**A nanobody against a response regulator receiver domain, substitution by substitution**

The target is a response regulator receiver domain-containing protein from Thalassobaculum; the sequence shown may be one domain of it. Receiver domains typically act as switches in bacterial signaling, controlled by phosphorylation of a conserved aspartate. The binder is a nanobody. Structures and binding effects alike are computed here, not measured: plausible, but only predictions.

Target: MTKICLVEDDPDLRENLAVVLGRADYDVRTASNGVHAIPMLLDWRPDMVVCDMLMPDGEGFEVLRSVQSTLPDTSFVMMSGAIGEVADVLEAARLLGADAILRKPFTPDELLETLARLRNQARTAVNVSAT

Starting nanobody: QVKLEESGGGSVQAGGSLRLSCAASGHTENVLYMGWFRQVPGKEREGVARIETDDGSTWYADSVRDRFTISQDNAKNTVYLQMNSLKLEDTAIYYCTLFQQPPNSPNVYLMVWGQGTQVTVSS

Predicted structure:
């Protein structure tokens, strides 16, 4: 069962997304900030992280850096702000190389389709490496 | 799905040159840019160079500016990284990347990664 760490400081959005992911048969653990997320990442070692980059003081980027340095096989999905911030989304992708970016507002289907694509890519990469 | 195929890596002496190539195939609609990241084992990935597919605008990391040049072919599905004046610190795995907004998913952006190609610079 694919393990997802969901990092989101808005409690209503966090719970709503956790329900969506749970109904799609993901094993979901949540964190409300980077301080709680990073120890969980190191201990639980999820297959994917879905992280809100709008958290204060650059906490989302700290989570991303932790994943990149300690969890090289973990896919990272950024959640980003409203449509007027396309430049910020492109800059994040250019500098940090997240595996996917979901610009709010996004639909549950957009989230689930994105995660399914990343899960299939991880399976393909593992098979290529084993040969 | 999009597939990226890198080529052109290898070993070279410091001060030398290499040219990396990356060809994209499959569902290449709505590609915003293609580019290169690199990773030294045990360190974070870092961006190296990118080219926007629409207008050809480029970006370079400060550590490679004026030594590396990114370009694309006329069909804009292949990018090249010309690496000149190579230094020992340029030794890394170089990953081709593609940044895409898939059709029918206006709020989704995907970073597609190649398998990586080793570049080794020796003294």
């Amino acid at each position: 069962m694919t393990k997802i760490c969901l990092v989101e400081d808005d409690p209503d959005l966090r719970e709503n997304l956790a329900v969506v992911l749970g109904r799609a048969d993901y094993d979901v653990r949540t964190a409300s900030n980077g301080v709680h997320a990073i120890p969980m990442l190191l201990d639980w070692r999820p297959d994917m992280v879905v992280c809100d980059m709008l958290m204060p003081d650059g906490e989302g980027f700290e989570v991303l850096r932790s994943v990149q340095s300690t969890l090289p096989d973990t896919s990272f999905v950024m959640m980003s702000g409203a449509i007027g911030e396309v430049a910020d989304v492109l800059e994040a992708a250019r500098l940090l190389g997240a595996d996917a970016i979901l610009r709010k507002p996004f639909t549950p289907d957009e989230l689930l389709e994105t995660l399914a694509r990343l899960r299939n890519q991880a399976r393909t990469a593992v098979n290529v490496s084993a040969t | 799905q999009v597939k990226l195929e890198e080529s052109g890596g290898g070993s070279v002496q410091a001060g030398g040159s290499l040219r990396l190539s990356c060809a994209a195939s499959g569902h290449t609609e709505n590609v915003l840019y293609m580019g290169w990241f690199r990773q030294v084992p045990g360190k974070e990935r870092e961006g190296v160079a990118r080219i926007e597919t629409d207008d050809g605008s480029t970006w370079y990391a400060d550590s490679v500016r004026d030594r590396f040049t990114i370009s694309q072919d006329n069909a804009k599905n292949t990018v090249y990284l010309q690496m000149n004046s190579l230094k020992l610190e340029d030794t890394a795995i170089y990953y081709c990347t593609l940044f895409q907004q898939p059709p029918n998913s206006p709020n989704v952006y995907l970073m597609v990664w190649g398998q990586g190609t080793q570049v080794t610079v020796s003294s």

Residues are numbered sequentially along each chain, not by an antibody scheme. The target site centers on the strand Ala100 to Arg103 and the helix residues Val89 to Leu96, joined by the loop Gly97 to Asp99. A second helix, Glu110 to Arg117, lies to one side, and Arg65 and Gln68 lie at another edge. The site therefore mixes a nonpolar patch (Leu90, Ala93, Ile101) with many charges, notably Arg94, Arg103, Glu110 and Arg117. In the starting design, CDR3 runs along the strand, with backbone hydrogen bonds from binder Asn107, Tyr109 and Met111 to target Arg103, Ile101 and Asp99. Binder Glu52, in CDR2, forms a salt bridge with Arg94.

1. The first mutant carries M111Q, in CDR3, and its predicted affinity is essentially unchanged. Met111 packs against target Ala93 and Asp99. Gln111 keeps the backbone pairing and the packing with Asp99, loses Ala93, and adds a side-chain hydrogen bond to the backbone of Ala98. Elsewhere, Asn107 loses a backbone hydrogen bond to Glu110. The new polar contact may simply offset the lost nonpolar one. The working design keeps Met111.

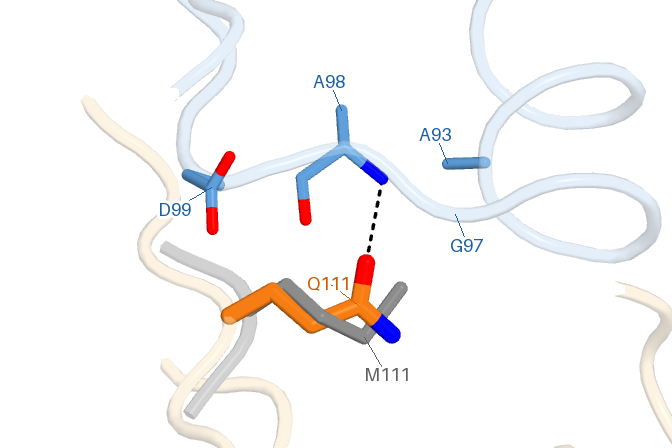
M111Q in close-up, with the old side chain in gray, the new one in orange and target residues Ala93, Gly97, Ala98 and Asp99 in blue. In every panel, a dashed line is a polar contact in that particular model; the discussion ignores those that don't recur across predictions.

2. F99L/M111Q changes two CDR3 residues, and predicted affinity rises. Phe99 packs on target Leu90, Ala93 and Ile101, whereas Leu99 packs on Ala93 alone. Gln111 keeps its backbone pairing and packing with Asp99. Because M111Q alone changes little, the gain seems to need F99L, by itself or in combination. The contacts, which become fewer, do not explain it. Both substitutions enter the working design.

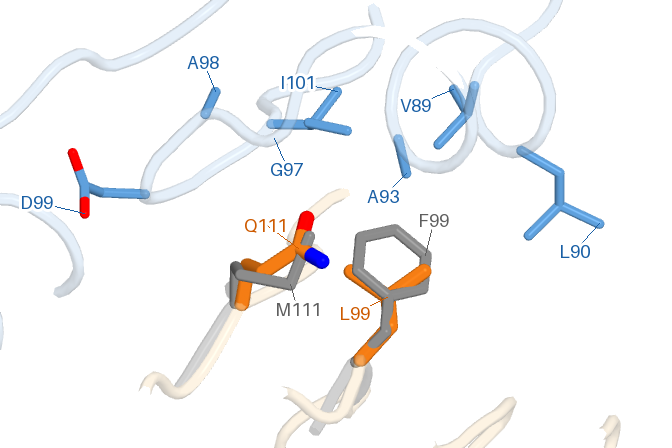
F99L/M111Q in close-up, with target residues including Leu90, Ala93, Asp99 and Ile101.

3. L99Y, at the same CDR3 position, is expected to be a weaker binder than the working design. Tyr99 exchanges Ala93 for packing on target Leu90 and Ile101. Farther away, binder Glu44 loses its salt bridge and packing with Arg65, and Trp113 its packing on Gly97, while Val108 gains packing on Thr114 and Gln111 a backbone hydrogen bond to Gln121. A bulky aromatic ring seems to suit this spot less well than leucine. Leu99 stays.

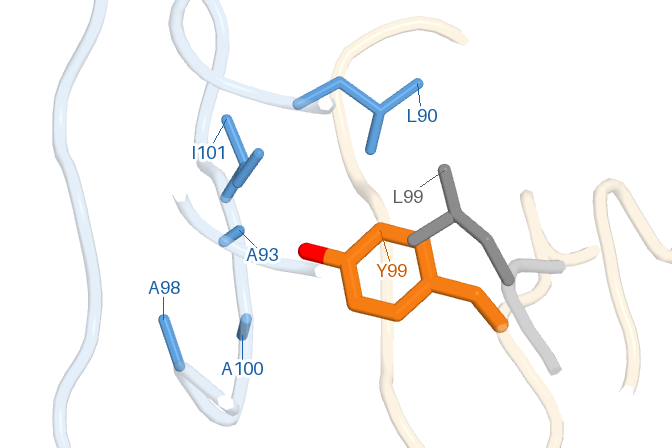
L99Y in close-up, with target residues Leu90, Ala93, Ala98, Ala100 and Ile101.

4. Y33F/S105M pairs a CDR1 substitution with one in CDR3; predicted affinity is higher. Tyr33 only grazes target Ala93 and Arg94, whereas Phe33 packs on Arg94. Ser105 lightly touches Glu110 and Glu113, whereas Met105 packs on both and on Arg117. Gln111 also gains a side-chain hydrogen bond to the backbone of Ala93 and packing on Gly97, and Asn107 gains packing on Glu110, while Pro102 loses Arg117. Greater nonpolar contact may help, though this mutant cannot say which substitution matters. Both are carried forward.

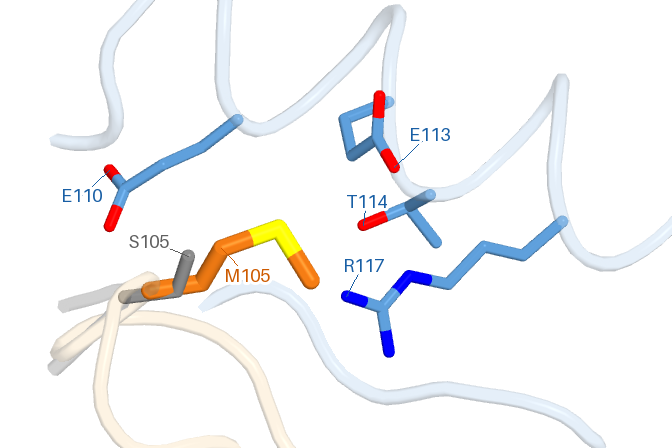
S105M in close-up, with target residues Glu110, Glu113, Thr114 and Arg117.

5. With N107G/Y109F, both in CDR3, predicted affinity falls sharply. Asn107 hydrogen-bonds to target Arg103, Glu110 and the backbone of Pro105, and packs on Arg103, Phe106 and Glu110. Gly107 retains only the backbone pairing with Arg103. Phe109 keeps every listed contact of Tyr109: packing on Leu90 and Ile101, and backbone pairing with Ile101. The losses therefore point toward position 107, where glycine has no side chain to offer, but the two effects are not separated. The working design is unchanged.

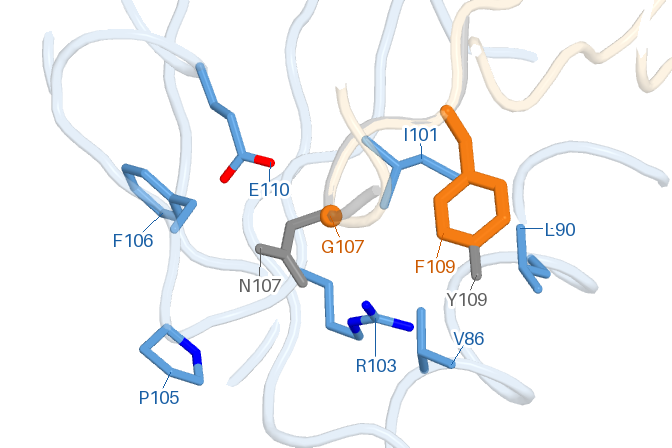
N107G/Y109F in close-up, with target residues including Leu90, Ile101, Arg103, Pro105 and Glu110.

6. T28I, in CDR1, gives a mutant whose predicted affinity is lower. Neither Thr28 nor Ile28 makes a lasting contact with the target. The only listed change is remote: Gln111 no longer packs on target Gly97. That is too little to explain the result, and Thr28 is retained.

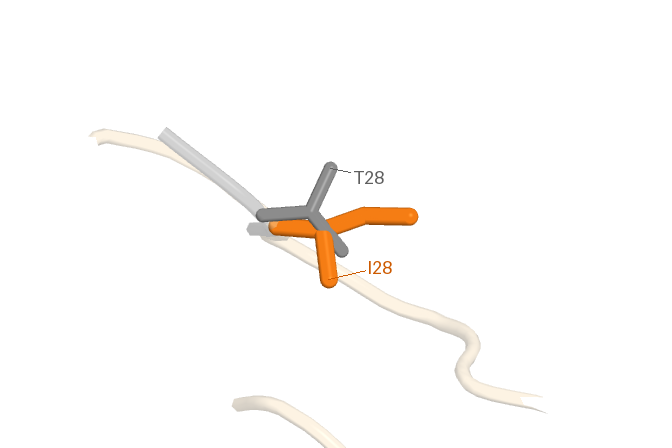
T28I in close-up, with no target residue near enough to be drawn.

7. Q111M restores the starting residue in CDR3, and the mutant is expected to be a much weaker binder. In the working design, the Gln111 side chain hydrogen-bonds to the backbones of target Ala93 and Ala98 and packs on Gly97, Ala98 and Asp99. Met111 keeps only the packing and backbone pairing with Asp99. Arg45 gains contacts with Gln68 and Gly97, and Trp113 exchanges a hydrogen bond to the Ala98 backbone for one to Asp99. A nonpolar side chain probably cannot replace glutamine's polar contacts. In the starting design the two residues rank alike, so the preference depends on context. Gln111 remains.

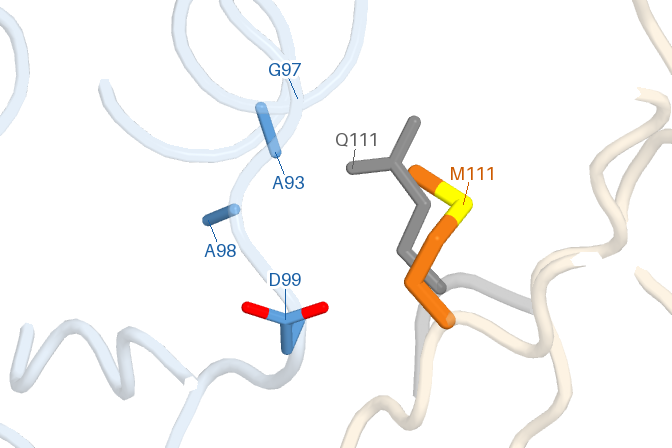
Q111M in close-up, with target residues Ala93, Gly97, Ala98 and Asp99.

8. Q100R, in CDR3, leaves predicted affinity about where it was. Gln100 has no lasting target contact, and Arg100 comes near target Arg117, which has the same charge. The added positive charge finds no listed partner, which may be why it brings no benefit. Gln100 stays.

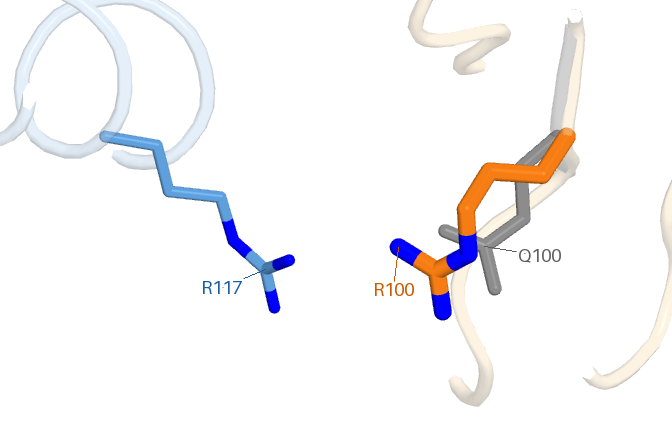
Q100R in close-up, with target residue Arg117.

9. E52D, in CDR2, keeps the negative charge but shortens the side chain, and predicted affinity falls. Glu52 forms a salt bridge with target Arg94; Asp52 scarcely reaches it. Gln39 also loses a hydrogen bond to the backbone of Gln68, and Gln111 loses its bond to the Ala93 backbone and its packing on Gly97. The shorter acid is probably less able to hold Arg94. Glu52 is kept.

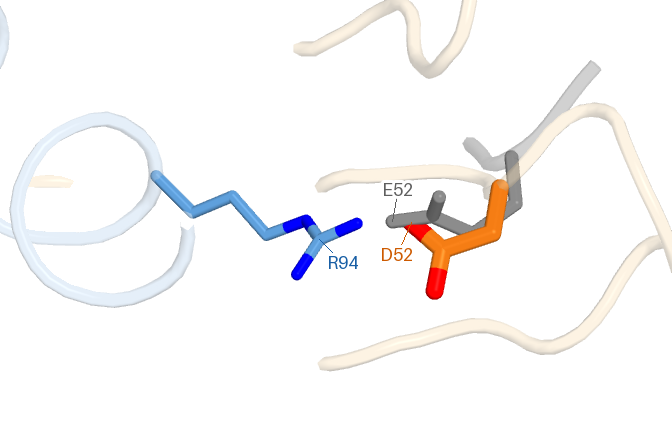
E52D in close-up, with target residue Arg94.

10. Q111N shortens the CDR3 amide, and the mutant's predicted affinity is far lower. Asn111 still hydrogen-bonds to the backbone of target Ala98 and retains its backbone pairing and packing with Asp99, but it loses the bond to Ala93 and the packing on Gly97 and Ala98. Elsewhere, the Glu52 salt bridge with Arg94, Leu110's packing on Arg117 and Trp113's bond to the Ala98 backbone disappear. The amide group alone seems insufficient; side-chain length probably matters too. The working design keeps Gln111.

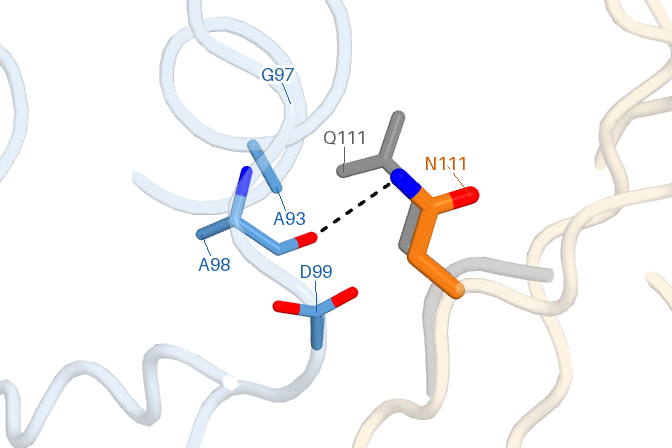
Q111N in close-up, with target residues Ala93, Gly97, Ala98 and Asp99.

11. L99A/Y109Q alters two CDR3 positions facing the nonpolar patch, and a much weaker binder is expected. Beforehand, Leu99 lightly touches target Leu90, while Tyr109 packs on Leu90 and Ile101 and pairs with Ile101 through its backbone. The mutant's predicted pose is too uncertain for new contacts to be read. Less nonpolar surface at the patch is a likely factor, but the two substitutions cannot be told apart. Neither is adopted.

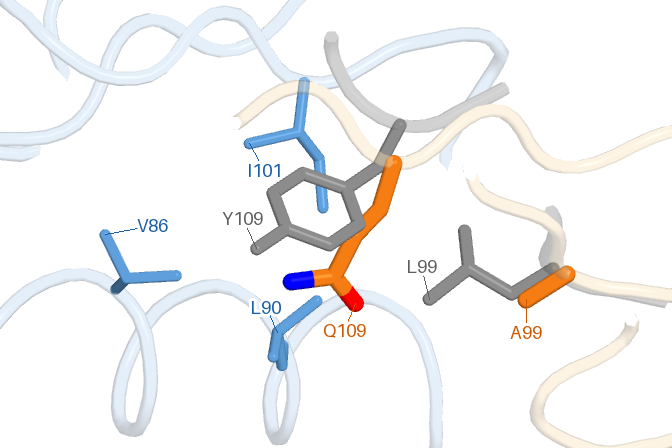
Y109Q/L99A laid onto the earlier design's pose, with target residues Val86, Leu90 and Ile101.

12. M105S returns this CDR3 position to serine, with no meaningful change in predicted affinity. Met105 packs on target Glu110, Glu113 and Arg117, whereas Ser105 only brushes Glu110. The extra contact appears to contribute little, perhaps because a nonpolar side chain gains little beside charged ones. Since this mutant leaves Y33F in place, it also suggests that Y33F supplies most of the gain seen with Y33F/S105M. Met105 stays in the working design.

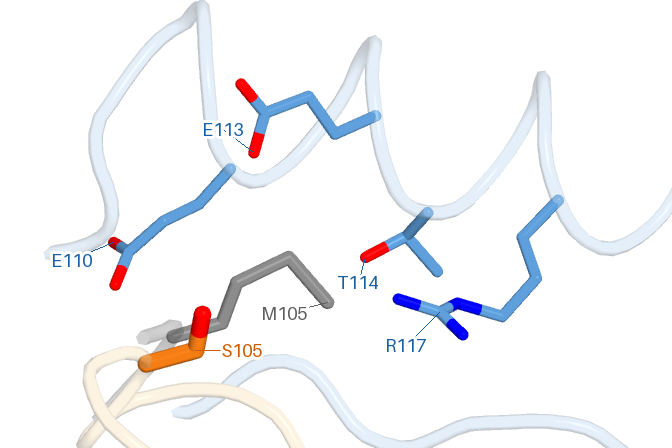
M105S in close-up, with target residues Glu110, Glu113, Thr114 and Arg117.

13. E52Y/N107S joins a CDR2 substitution to one in CDR3, and predicted affinity drops steeply. Glu52 starts with its salt bridge to target Arg94, and Asn107 with its hydrogen bonds to Arg103, Glu110 and the Pro105 backbone. No reliable pose emerges for the mutant, so its contacts remain unknown. Tyrosine does remove the negative charge opposite Arg94, a plausible part of the loss, but the shares of the two substitutions are unresolved. Both original residues are retained.

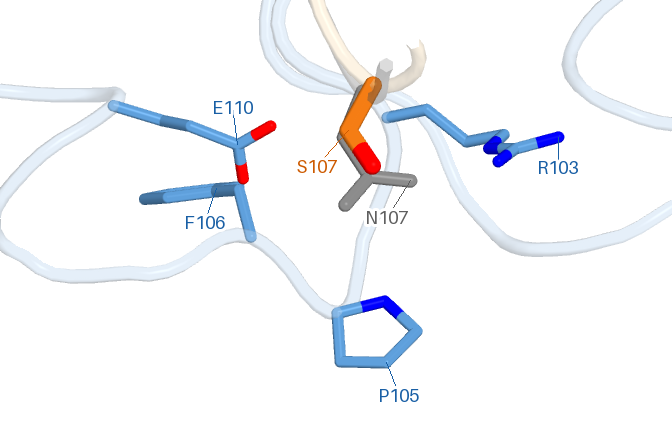
N107S laid onto the earlier design's pose, with target residues Arg103, Pro105, Phe106 and Glu110.

14. E52K reverses the charge in CDR2, and the mutant is expected to be a far weaker binder. The salt bridge to target Arg94 is gone, and Lys52 finds no lasting contact. Phe33 moves its packing from Arg94 to Leu90, Tyr109 loses Leu90, and Leu110 loses Arg117; Trp113 gains a hydrogen bond to Asp99. Placing a positive charge near Arg94 is probably unfavorable. Glu52 stays.

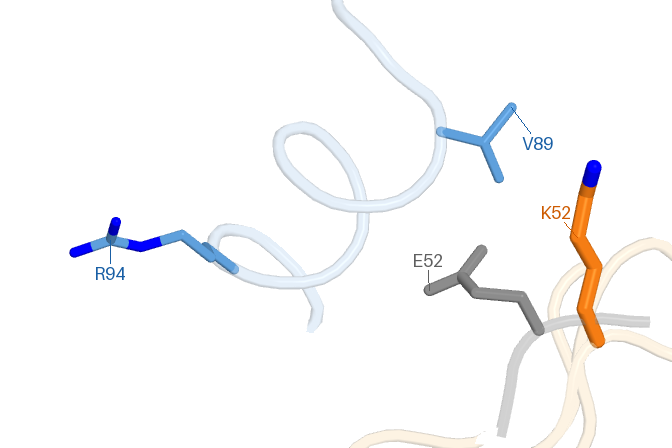
E52K in close-up, with target residues Val89 and Arg94.

15. N107I puts a nonpolar side chain at the CDR3 position, and predicted affinity is lower. Ile107 keeps the backbone pairing with target Arg103 and packs on Arg103 and Glu110, but the hydrogen bonds to Arg103, Glu110 and the Pro105 backbone vanish, as does packing on Phe106. Val108 also loses its packing on Glu110. Isoleucine's side chain cannot hydrogen-bond, which probably accounts for much of the loss. Asn107 remains.

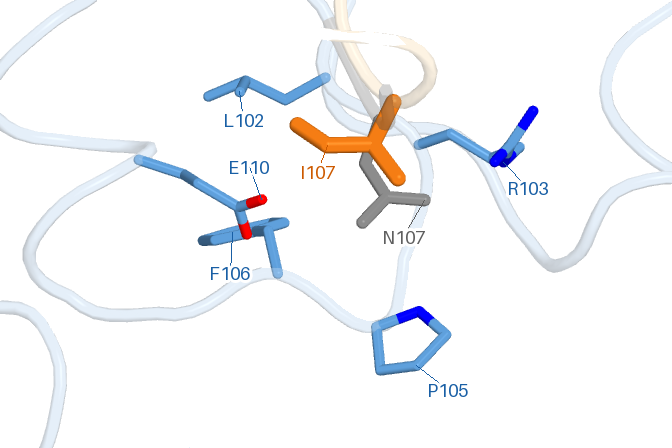
N107I in close-up, with target residues Leu102, Arg103, Pro105, Phe106 and Glu110.

16. R50G removes a charged CDR2 side chain, and predicted affinity rises. Arg50 forms a salt bridge with target Glu91 but also packs on Arg94, which has the same charge. Gly50 touches nothing steadily. Phe37 gains packing on Ala93, and Arg45 gains packing on and a backbone hydrogen bond to Gln68, while Tyr109 loses its packing on Leu90 and Ile101 and Leu110 loses Arg117. Relief from the like charge may outweigh the lost salt bridge. R50G joins the working design.

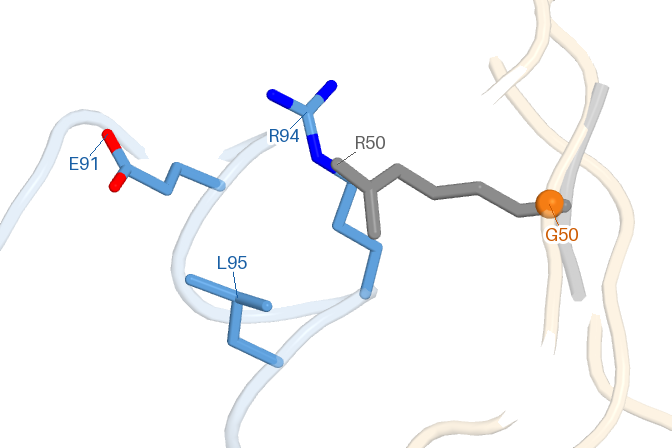
R50G in close-up, with target residues Glu91, Arg94 and Leu95.

The best design overall is therefore the working design with R50G. It differs from the start by Y33F/R50G/F99L/S105M/M111Q, and its predicted affinity is much higher.

Final design: QVKLEESGGGSVQAGGSLRLSCAASGHTENVLFMGWFRQVPGKEREGVAGIETDDGSTWYADSVRDRFTISQDNAKNTVYLQMNSLKLEDTAIYYCTLLQQPPNMPNVYLQVWGQGTQVTVSS

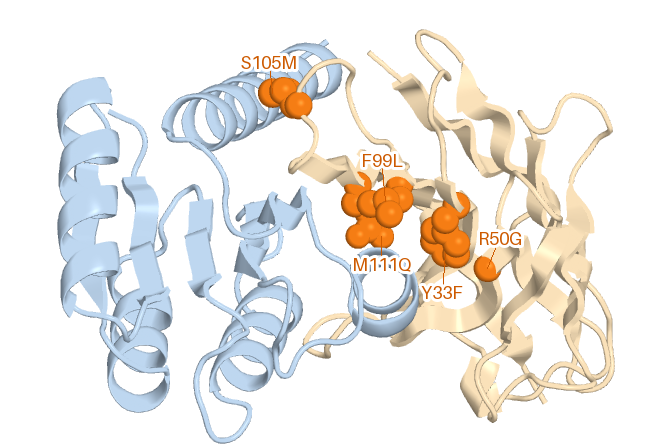
The whole final complex, with the target in pale blue, the binder in pale orange and the side chains that differ from the start as orange spheres.

What this target wants, as far as the predictions show, is a CDR3 that runs along its strand and side chains matched to their neighbors. Position 107 favors asparagine, whose polar side chain serves Arg103, Glu110 and the Pro105 backbone; isoleucine is worse alone, while glycine and serine fail only in combinations. Position 111 favors glutamine in the improved design, where both methionine and the shorter asparagine cost heavily. Position 99 favors leucine over tyrosine, and probably over phenylalanine; alanine is tested only alongside Y109Q. Tyrosine at 109 is best left alone, though neither of its replacements is tested singly.

Near Arg94, the predictions favor glutamate at 52, with its full length and negative charge, although the final model shows it packing on Leu90 without a listed salt bridge. They also favor phenylalanine at 33 and no arginine at 50. Positions 100 and 105 tolerate change with little effect. The main things to avoid are positive charge facing Arg94, a nonpolar side chain at 107, and the assumption that more contacts mean tighter binding: F99L/M111Q and R50G improve the prediction while giving contacts up. Thr28 adds a further caution, since a residue that touches nothing can still matter for reasons the contacts do not reveal.